# Nanobody mutations at the strand and helix face of a CRM domain

The surface that the nanobody covered comprised an exposed β-strand, a neighbouring helix and the loops beside them. It belonged to the target, a CRM domain-containing protein from Candidatus Pacearchaeota.

Target sequence: MSDKGLVVFQLGKNGLNEKFLEMLAFSFNTREMVKISVLKSCCRNKEELEKMKEKIKNYLQQKLKKEIVIRVVGFTIAIRKHRRSIKS

Starting nanobody: QVQLQESGGGLVQAGGSLRLSCAASGRTDSIDFIAWFRQTPGKEREFVAAITWNGDNTLYADSVKGRLTISRGNAKNTVSLQMNVLKPDDTAVYYCAALTVEGRIATFYWGQGTQVTVSS

Here is the predicted structure of the unmutated complex.
């Protein structure tokens, strides 16, 4: 498969740190979609999940120069590259 | 589940070459790809290059295209980064990282880093 398919990243006790974000962005070089499973050892507050969603969206759009479609469903963050690139 | 050890860093004059190596151990059958990153103090960490574990796909940052080559190493469970025509701004700590996938769960593992210093 030219796209390596859907994978699920786990977000645990170390939280949303720079290394996690960089590897997440890198994964989109070979994939169009990933999911993040937010573990009990991280933050499961709905407000915190929404803050993380926005931080991830902003980071990925800047790094990838692409519009990012991102949704929170329960404790899963689903992320996909939009078909159109963001013009800087 | 996966441990990574970088080697091959050092001091080199501008225009010179170095070959970095990343040795993986543990559950290496779960590795999907290996990537190299680099970081200088006060700057953002930068993606450098990646290779799939089976060796069939590579990816390079624009800043290093044509000068760096990532490949599977000769030794078991290794990946090499051949660095040519080095510039002072290639000076950084170079880290290898592995994306592992078991079932559909992705996990990243990082090495401790190796210093590359390019003198003018």
């Amino acid at each position: 498969m030219s796209d390596k398919g859907l994978v699920v990243f786990q977000l645990g006790k170390n939280g949303l740190n720079e290394k996690f974000l960089e590897m997440l962005a890198f994964s989109f070089n070979t994939r169009e979609m990933v999911k993040i499973s937010v573990l009990k050892s991280c933050c499961r507050n709905k407000e915190e999940l929404e803050k993380m969603k926005e931080k991830i969206k902003n980071y990925l759009q800047q790094k990838l120069k692409k519009e990012i479609v991102i949704r929170v469903v329960g404790f899963t963050i689903a992320i996909r590259k939009h078909r159109r690139s963001i013009k800087s | 589940q996966v441990q990574l050890q970088e080697s091959g860093g050092g001091l080199v004059q501008a225009g010179g070459s170095l070959r970095l190596s990343c040795a993986a151990s543990g559950r290496t059958d779960s590795i999907d790809f290996i990537a190299w990153f680099r970081q200088t103090p006060g700057k953002e960490r930068e993606f450098v290059a990646a290779i799939t574990w089976n060796g069939d796909n590579t990816l390079y940052a624009d800043s290093v295209k044509g000068r760096l080559t990532i490949s599977r190493g000769n030794a078991k469970n290794t990946v090499s980064l051949q660095m040519n025509v080095l510039k002072p701004d290639d000076t950084a700590v170079y880290y290898c990282a592995a994306l592992t996938v078991e079932g559909r769960i992705a996990t990243f593992y990082w090495g401790q880093g190796t210093q590359v210093t390019v003198s003018s």

All structures and binding effects described here were inferred by computation, and none was observed experimentally. Numbering runs sequentially along each chain and follows no antibody scheme.

In the starting model, the binder's CDR3 lay along target residues Leu6 to Gln10. Framework and CDR side chains covered the target helix at Lys19, Glu22, Met23 and Phe26, while CDR1 reached the target's Lys4 and Arg31. Each mutant carried one binder mutation and was compared with the parent sequence, meaning the best design up to that point.

## Ala106→Tyr

Ala106 in CDR3 rested against the target's Val7 and Phe9 and shared backbone hydrogen bonding with Val8. With tyrosine here, predicted affinity decreased, and the mutant could not be placed reliably on the target. Backbone pairing holds the chains close together, probably leaving too little room for a ring.

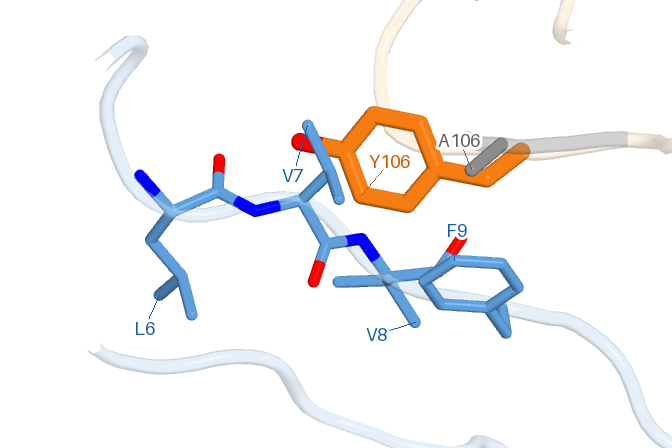
Ala106→Tyr is overlaid on the parent's pose near Leu6, Val7, Val8 and Phe9, with the old side chain gray, the new one orange and target residues blue. These views use one predicted model apiece and draw its polar contacts as dashes; the description keeps to bonds found in a majority of the models.

## Asp32→Glu

Asp32 in CDR1 formed salt bridges with the target's Lys4 and Arg31. Lengthening it to glutamate left predicted binding essentially unchanged. Glu32 kept the bridge to Arg31 but not to Lys4, suggesting that a negative charge mattered more than its exact reach. The parent retained aspartate.

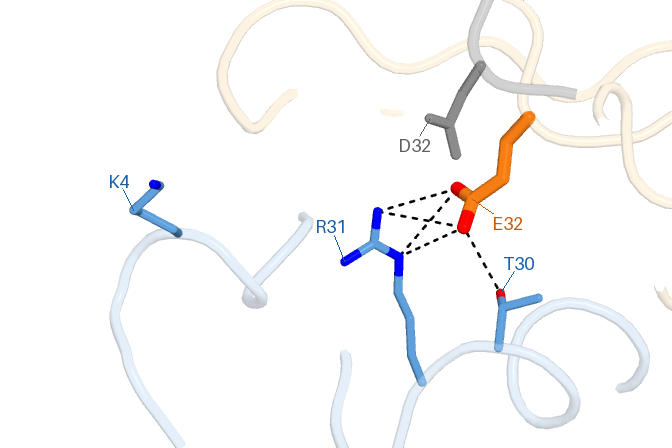
Asp32→Glu is shown with the target's Lys4, Thr30 and Arg31.

## Asp32→Gly

This mutation removed the side chain that bridged to the target's Lys4 and Arg31. The mutant was predicted to bind more weakly, and its position on the target was uncertain. Loss of the charge was a likely cause, although glycine could also have loosened the loop.

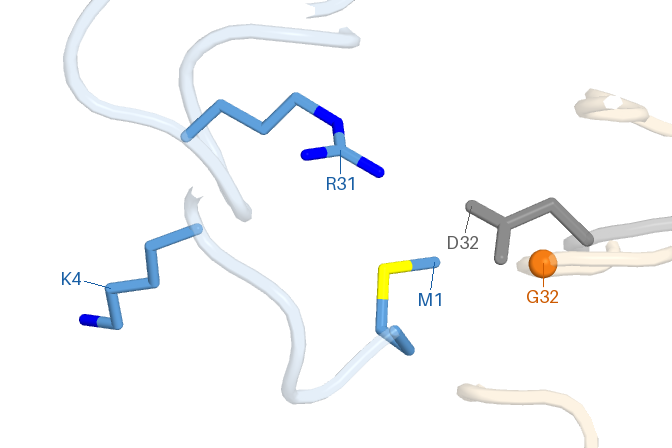
Asp32→Gly appears beside the target's Met1, Lys4 and Arg31.

## Phe108→Asn

Phe108 in CDR3 lay against the target's Phe9 and Met23, where strand met helix. Replacing it with asparagine increased predicted affinity, and this mutant became the parent sequence.

Asn108 touched only Met23, so the contacts alone did not explain the gain. One possibility was that a smaller side chain let the surrounding loop settle more comfortably.

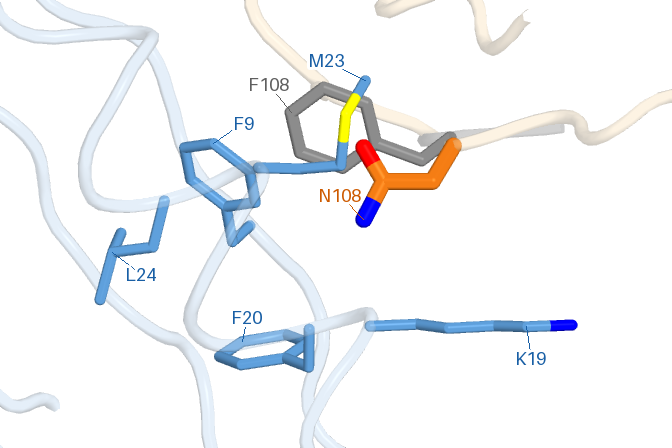
Phe108→Asn is shown among the target's Phe9, Lys19, Phe20, Met23 and Leu24.

## Asn54→Tyr

Asn54 in CDR2 only grazed the target's Lys4. The tyrosine mutant was expected to be a weaker binder and had no dependable bound arrangement. So faint an original contact offered little explanation, though the mutation may have disturbed the CDR2 turn, a setting that often suits asparagine.

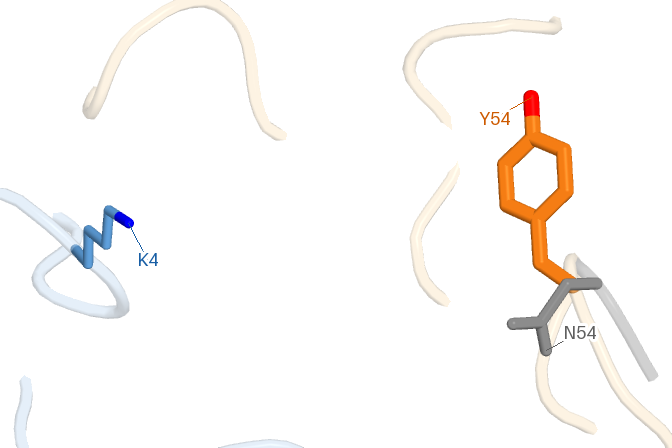
Asn54→Tyr is drawn with the target's Lys4.

## Asp32→Asn

In the current parent, Asp32 hydrogen-bonded to the target's Thr30 as well as pairing with Lys4 and Arg31. Asparagine reduced predicted binding and left the docking unresolved. It offered nearly the same shape without the charge. Together with the tolerated glutamate and the unfavorable glycine, this pointed to a need for a carboxylate.

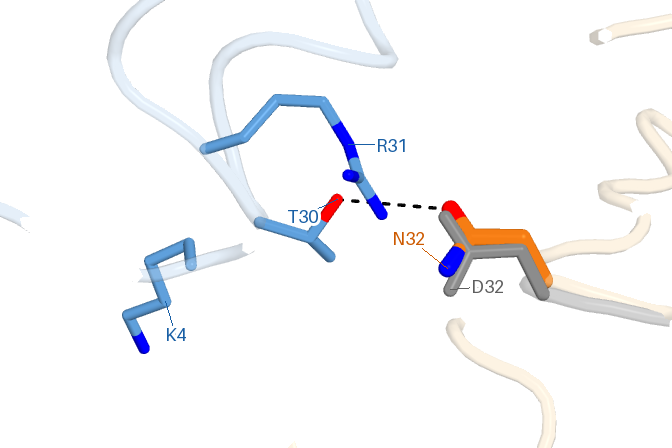
Asp32→Asn appears with the target's Lys4, Thr30 and Arg31.

## Arg104→Lys

Arg104 in CDR3 hydrogen-bonded to the backbone of the target's Leu6, and its own backbone paired with Val8. Predicted affinity held about level with lysine, and the parent stayed as it was. The Leu6 bond disappeared while the Val8 pairing survived, implying that the main chain made the more important contribution.

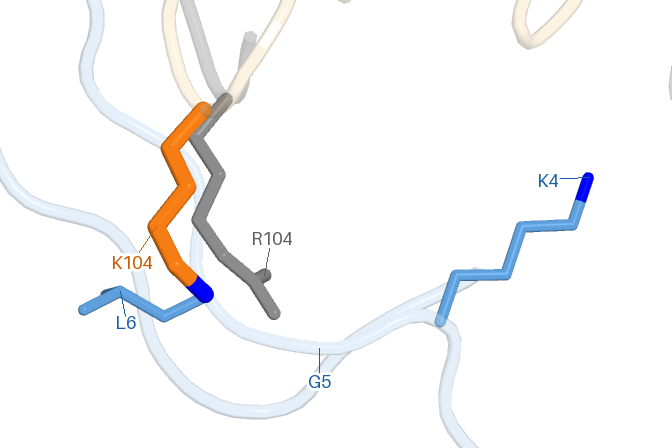
Arg104→Lys is shown near the target's Lys4, Gly5 and Leu6.

## Ala98→Asp

Ala98 in CDR3 made only glancing contact with the target's Met23. On mutation to aspartate, predicted affinity decreased and no convincing complex emerged. A charge near this hydrophobic patch may have been costly to shield from water, or it may have upset the base of the loop.

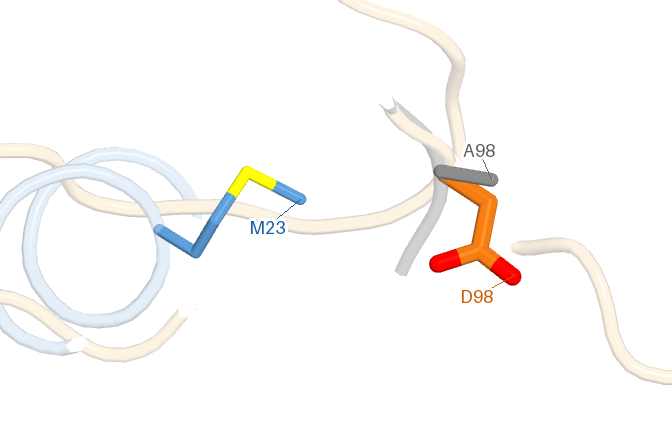
Ala98→Asp is superimposed on the parent's pose beside the target's Met23.

## Leu99→Phe

Leu99 in CDR3 leaned on the target's Phe9. The phenylalanine mutant was predicted to bind much more weakly, with no trustworthy placement. Both side chains are hydrophobic, so shape was the likelier problem: a broad, rigid ring may not have fitted the space that leucine filled.

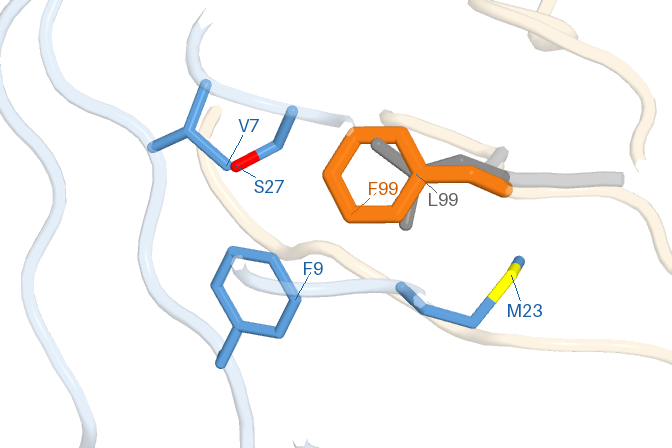
Leu99→Phe is drawn with the target's Val7, Phe9, Met23 and Ser27.

## Ile105→Pro

Ile105 in CDR3 contacted the target's Val8 and Gln10, between the binder residues that paired with the strand. Proline sharply reduced predicted binding, and the binding mode became uncertain. Its ring restricts the backbone and removes the amide hydrogen, which probably distorted the extended segment needed for pairing.

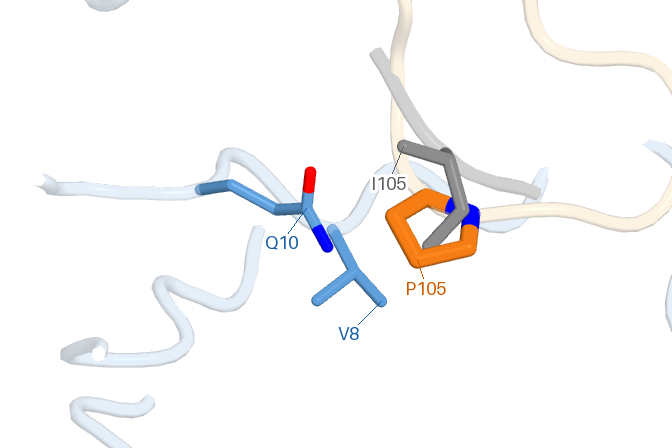
Ile105→Pro appears alongside the target's Val8 and Gln10.

## Ala97→Leu

Ala97, at the start of CDR3, sat against the target's Met23. With leucine, the nanobody was expected to be a far weaker binder and could not be docked with confidence. The methyl group probably filled the available space already, so a longer branch would have crowded Met23 or the binder's own framework.

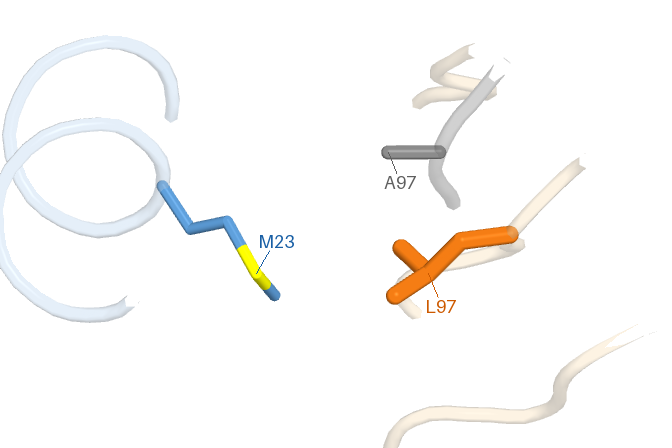
Ala97→Leu is shown facing the target's Met23.

## Asn108→Asp

Asn108 touched the target's Met23. Exchanging its amide for a carboxylate made little difference to predicted affinity, so asparagine stayed.

Asp108 kept that contact and formed a salt bridge with the target's Lys19, while the binder's Arg45 moved away from that like charge. However, the binder's Asp32 lost its bridge to the target's Lys4. These shifts may have cancelled, and either small polar residue appeared acceptable.

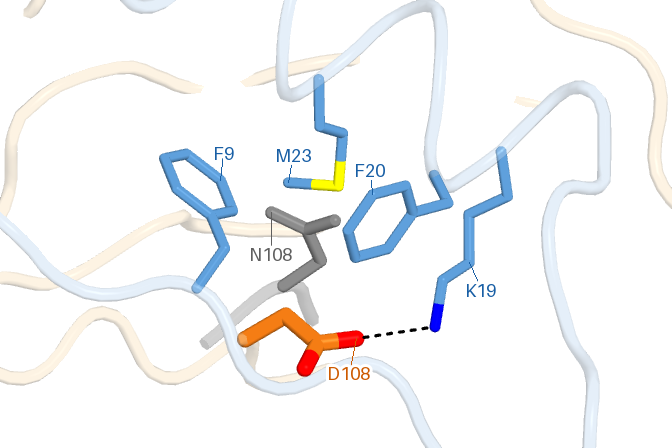
Asn108→Asp is drawn among the target's Phe9, Lys19, Phe20 and Met23.

## Ala50→Tyr

Ala50 in CDR2 met the target's Phe26 on the helix. The tyrosine mutant was predicted to bind much more tightly and took over as the parent sequence.

Tyr50 covered Phe26 and extended to the target's Asn29, while the binder's Leu59 lost contact with Phe26. The binder's Leu99 also reached the target's Ser27. This end of the helix apparently had room for a ring, which could shield the exposed phenylalanine while its hydroxyl remained in polar surroundings.

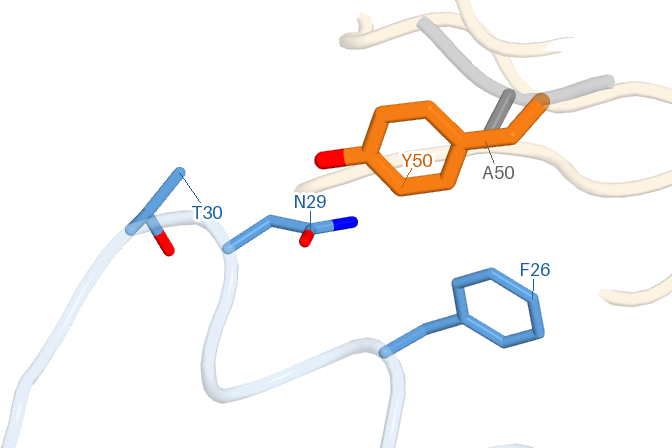
Ala50→Tyr is shown with the target's Phe26, Asn29 and Thr30.

## Thr107→Asn

Thr107 in CDR3 had no persistent contact with the target. Predicted binding was about the same with asparagine, which was not kept. Asn107 just brushed the target's Gln10, and the binder's Leu99 slipped off the target's Ser27. Neither change seemed to carry much weight.

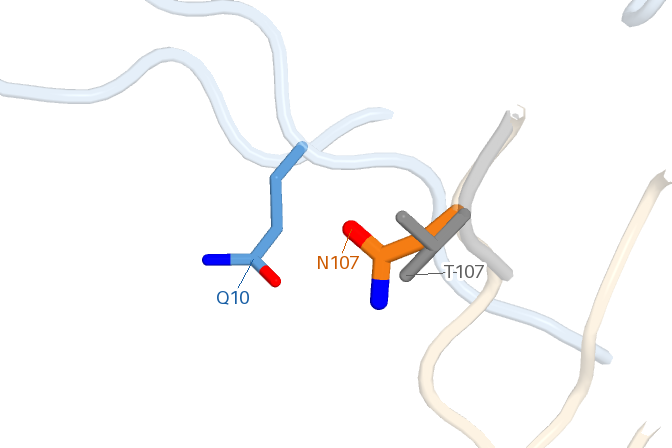
Thr107→Asn appears near the target's Gln10.

## Asn108→Phe

This mutation restored the original phenylalanine in the Tyr50 background, replacing an asparagine that touched the target's Met23. Predicted affinity decreased steeply.

Phe108 nevertheless contacted the target's Phe9, Phe20 and Met23. Meanwhile, the binder's Tyr50 shifted from the target's Asn29 to Thr30, and Leu99 again left Ser27. The ring may have wedged the binder into a poorer overall fit, consistent with both asparagine and aspartate suiting this position.

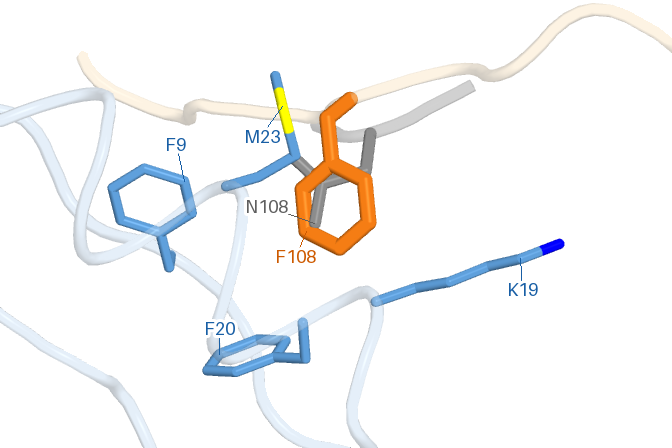
Asn108→Phe is shown against the target's Phe9, Lys19, Phe20 and Met23.

## Ala35→Val

Ala35, at the end of CDR1, made no lasting contact with the target. Valine improved predicted binding, and the mutant was adopted as the parent sequence.

Val35 reached the target's Phe26, although the binder's Leu99 lost contact with the target's Ser27. The added methyl groups probably filled a small gap beside the Phe26 ring without pushing the chains apart.

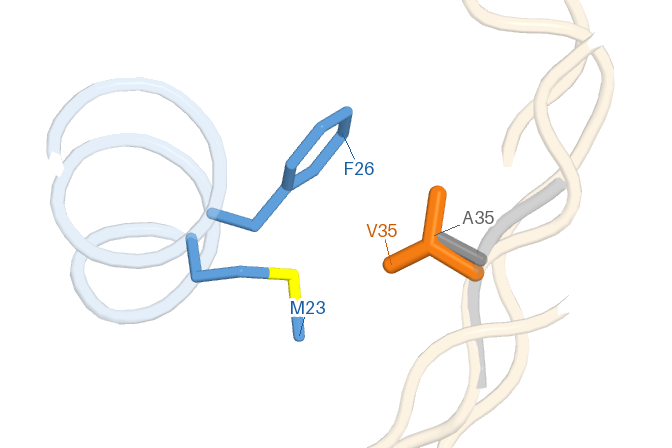
Ala35→Val is drawn with the target's Met23 and Phe26.

## Phe33→Trp

Phe33 in CDR1 spanned the target's Met23, Phe26 and Ser27. The tryptophan mutant was expected to be a weaker binder. Trp33 touched the same residues, and the binder's Arg45 gained contact with the target's Glu22, so the contacts gave no clear reason. The larger indole may simply have fitted less well.

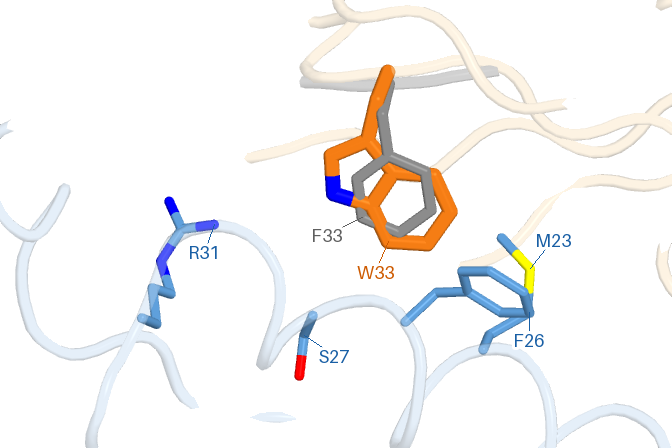
Phe33→Trp appears with the target's Met23, Phe26, Ser27 and Arg31.

## Tyr50→Ala

Tyr50 lay across the target's Phe26 and Asn29. Returning it to alanine in the Val35 background reduced predicted affinity. Ala50 still touched Phe26 but could not reach Asn29. The binder's Leu59 returned to Phe26, while its Phe37 lost that contact. Valine at 35 apparently could not replace the coverage supplied by tyrosine.

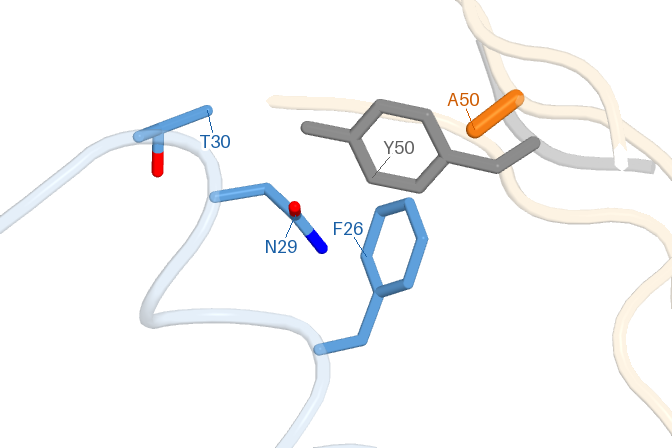
Tyr50→Ala is shown beside the target's Phe26, Asn29 and Thr30.

## Thr100→Val

Thr100 in CDR3 did not consistently touch the target. With valine, predicted binding was effectively unchanged, and threonine was retained. Val100 also stayed clear of the target, so swapping a hydroxyl for a methyl probably had little to act on.

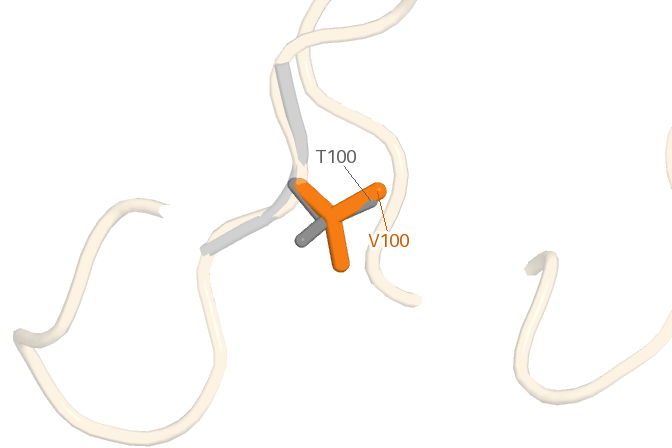
Thr100→Val is shown with no target residue close enough to draw.

## Ala35→Val, Ala50→Tyr and Phe108→Asn combined

The best design carried these three mutations. It was predicted to bind much more tightly than the starting nanobody, and its interface was modelled with confidence.

Final nanobody: QVQLQESGGGLVQAGGSLRLSCAASGRTDSIDFIVWFRQTPGKEREFVAYITWNGDNTLYADSVKGRLTISRGNAKNTVSLQMNVLKPDDTAVYYCAALTVEGRIATNYWGQGTQVTVSS

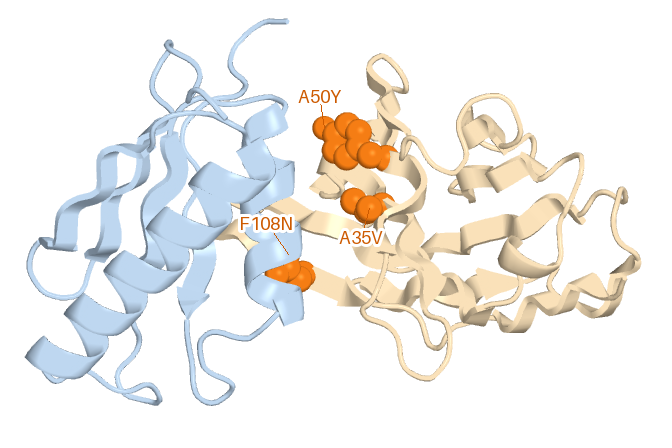
The final complex is shown with the target pale blue, the binder pale orange and the side chains that differ from the start as orange spheres.

## What the predictions favored on this target

On the helix, the predictions favored close hydrophobic coverage of the target's Phe26, supplied by the binder's Tyr50, Val35, Phe33, Phe37 and Phe47. Added bulk helped at 35 and 50, whereas phenylalanine was preferable to tryptophan at 33. Around the target's Met23, they favored restraint: alanine at binder positions 97 and 98, and a small polar residue at 108.

Along the strand, they favored an extended CDR3 with binder residues 104 and 106 paired through their backbones to the target's Val8. Arginine or lysine served at 104, with isoleucine at 105, alanine at 106 and leucine at 99 against the target's Phe9.

At the edges, binder position 32 needed an acidic side chain facing the target's Arg31. The binder's Arg45 also formed salt bridges with the target's Glu18 and Glu22 in the final model, though that position was never varied. Positions 100 and 107 tolerated conservative changes.

The changes to avoid were a neutral residue at 32, tyrosine at 54, aspartate at 98, proline at 105, and extra bulk at 97, 99, 106 or 108. Additional contacts did not by themselves raise predicted affinity, and larger side chains appeared to help only where there was space to fill.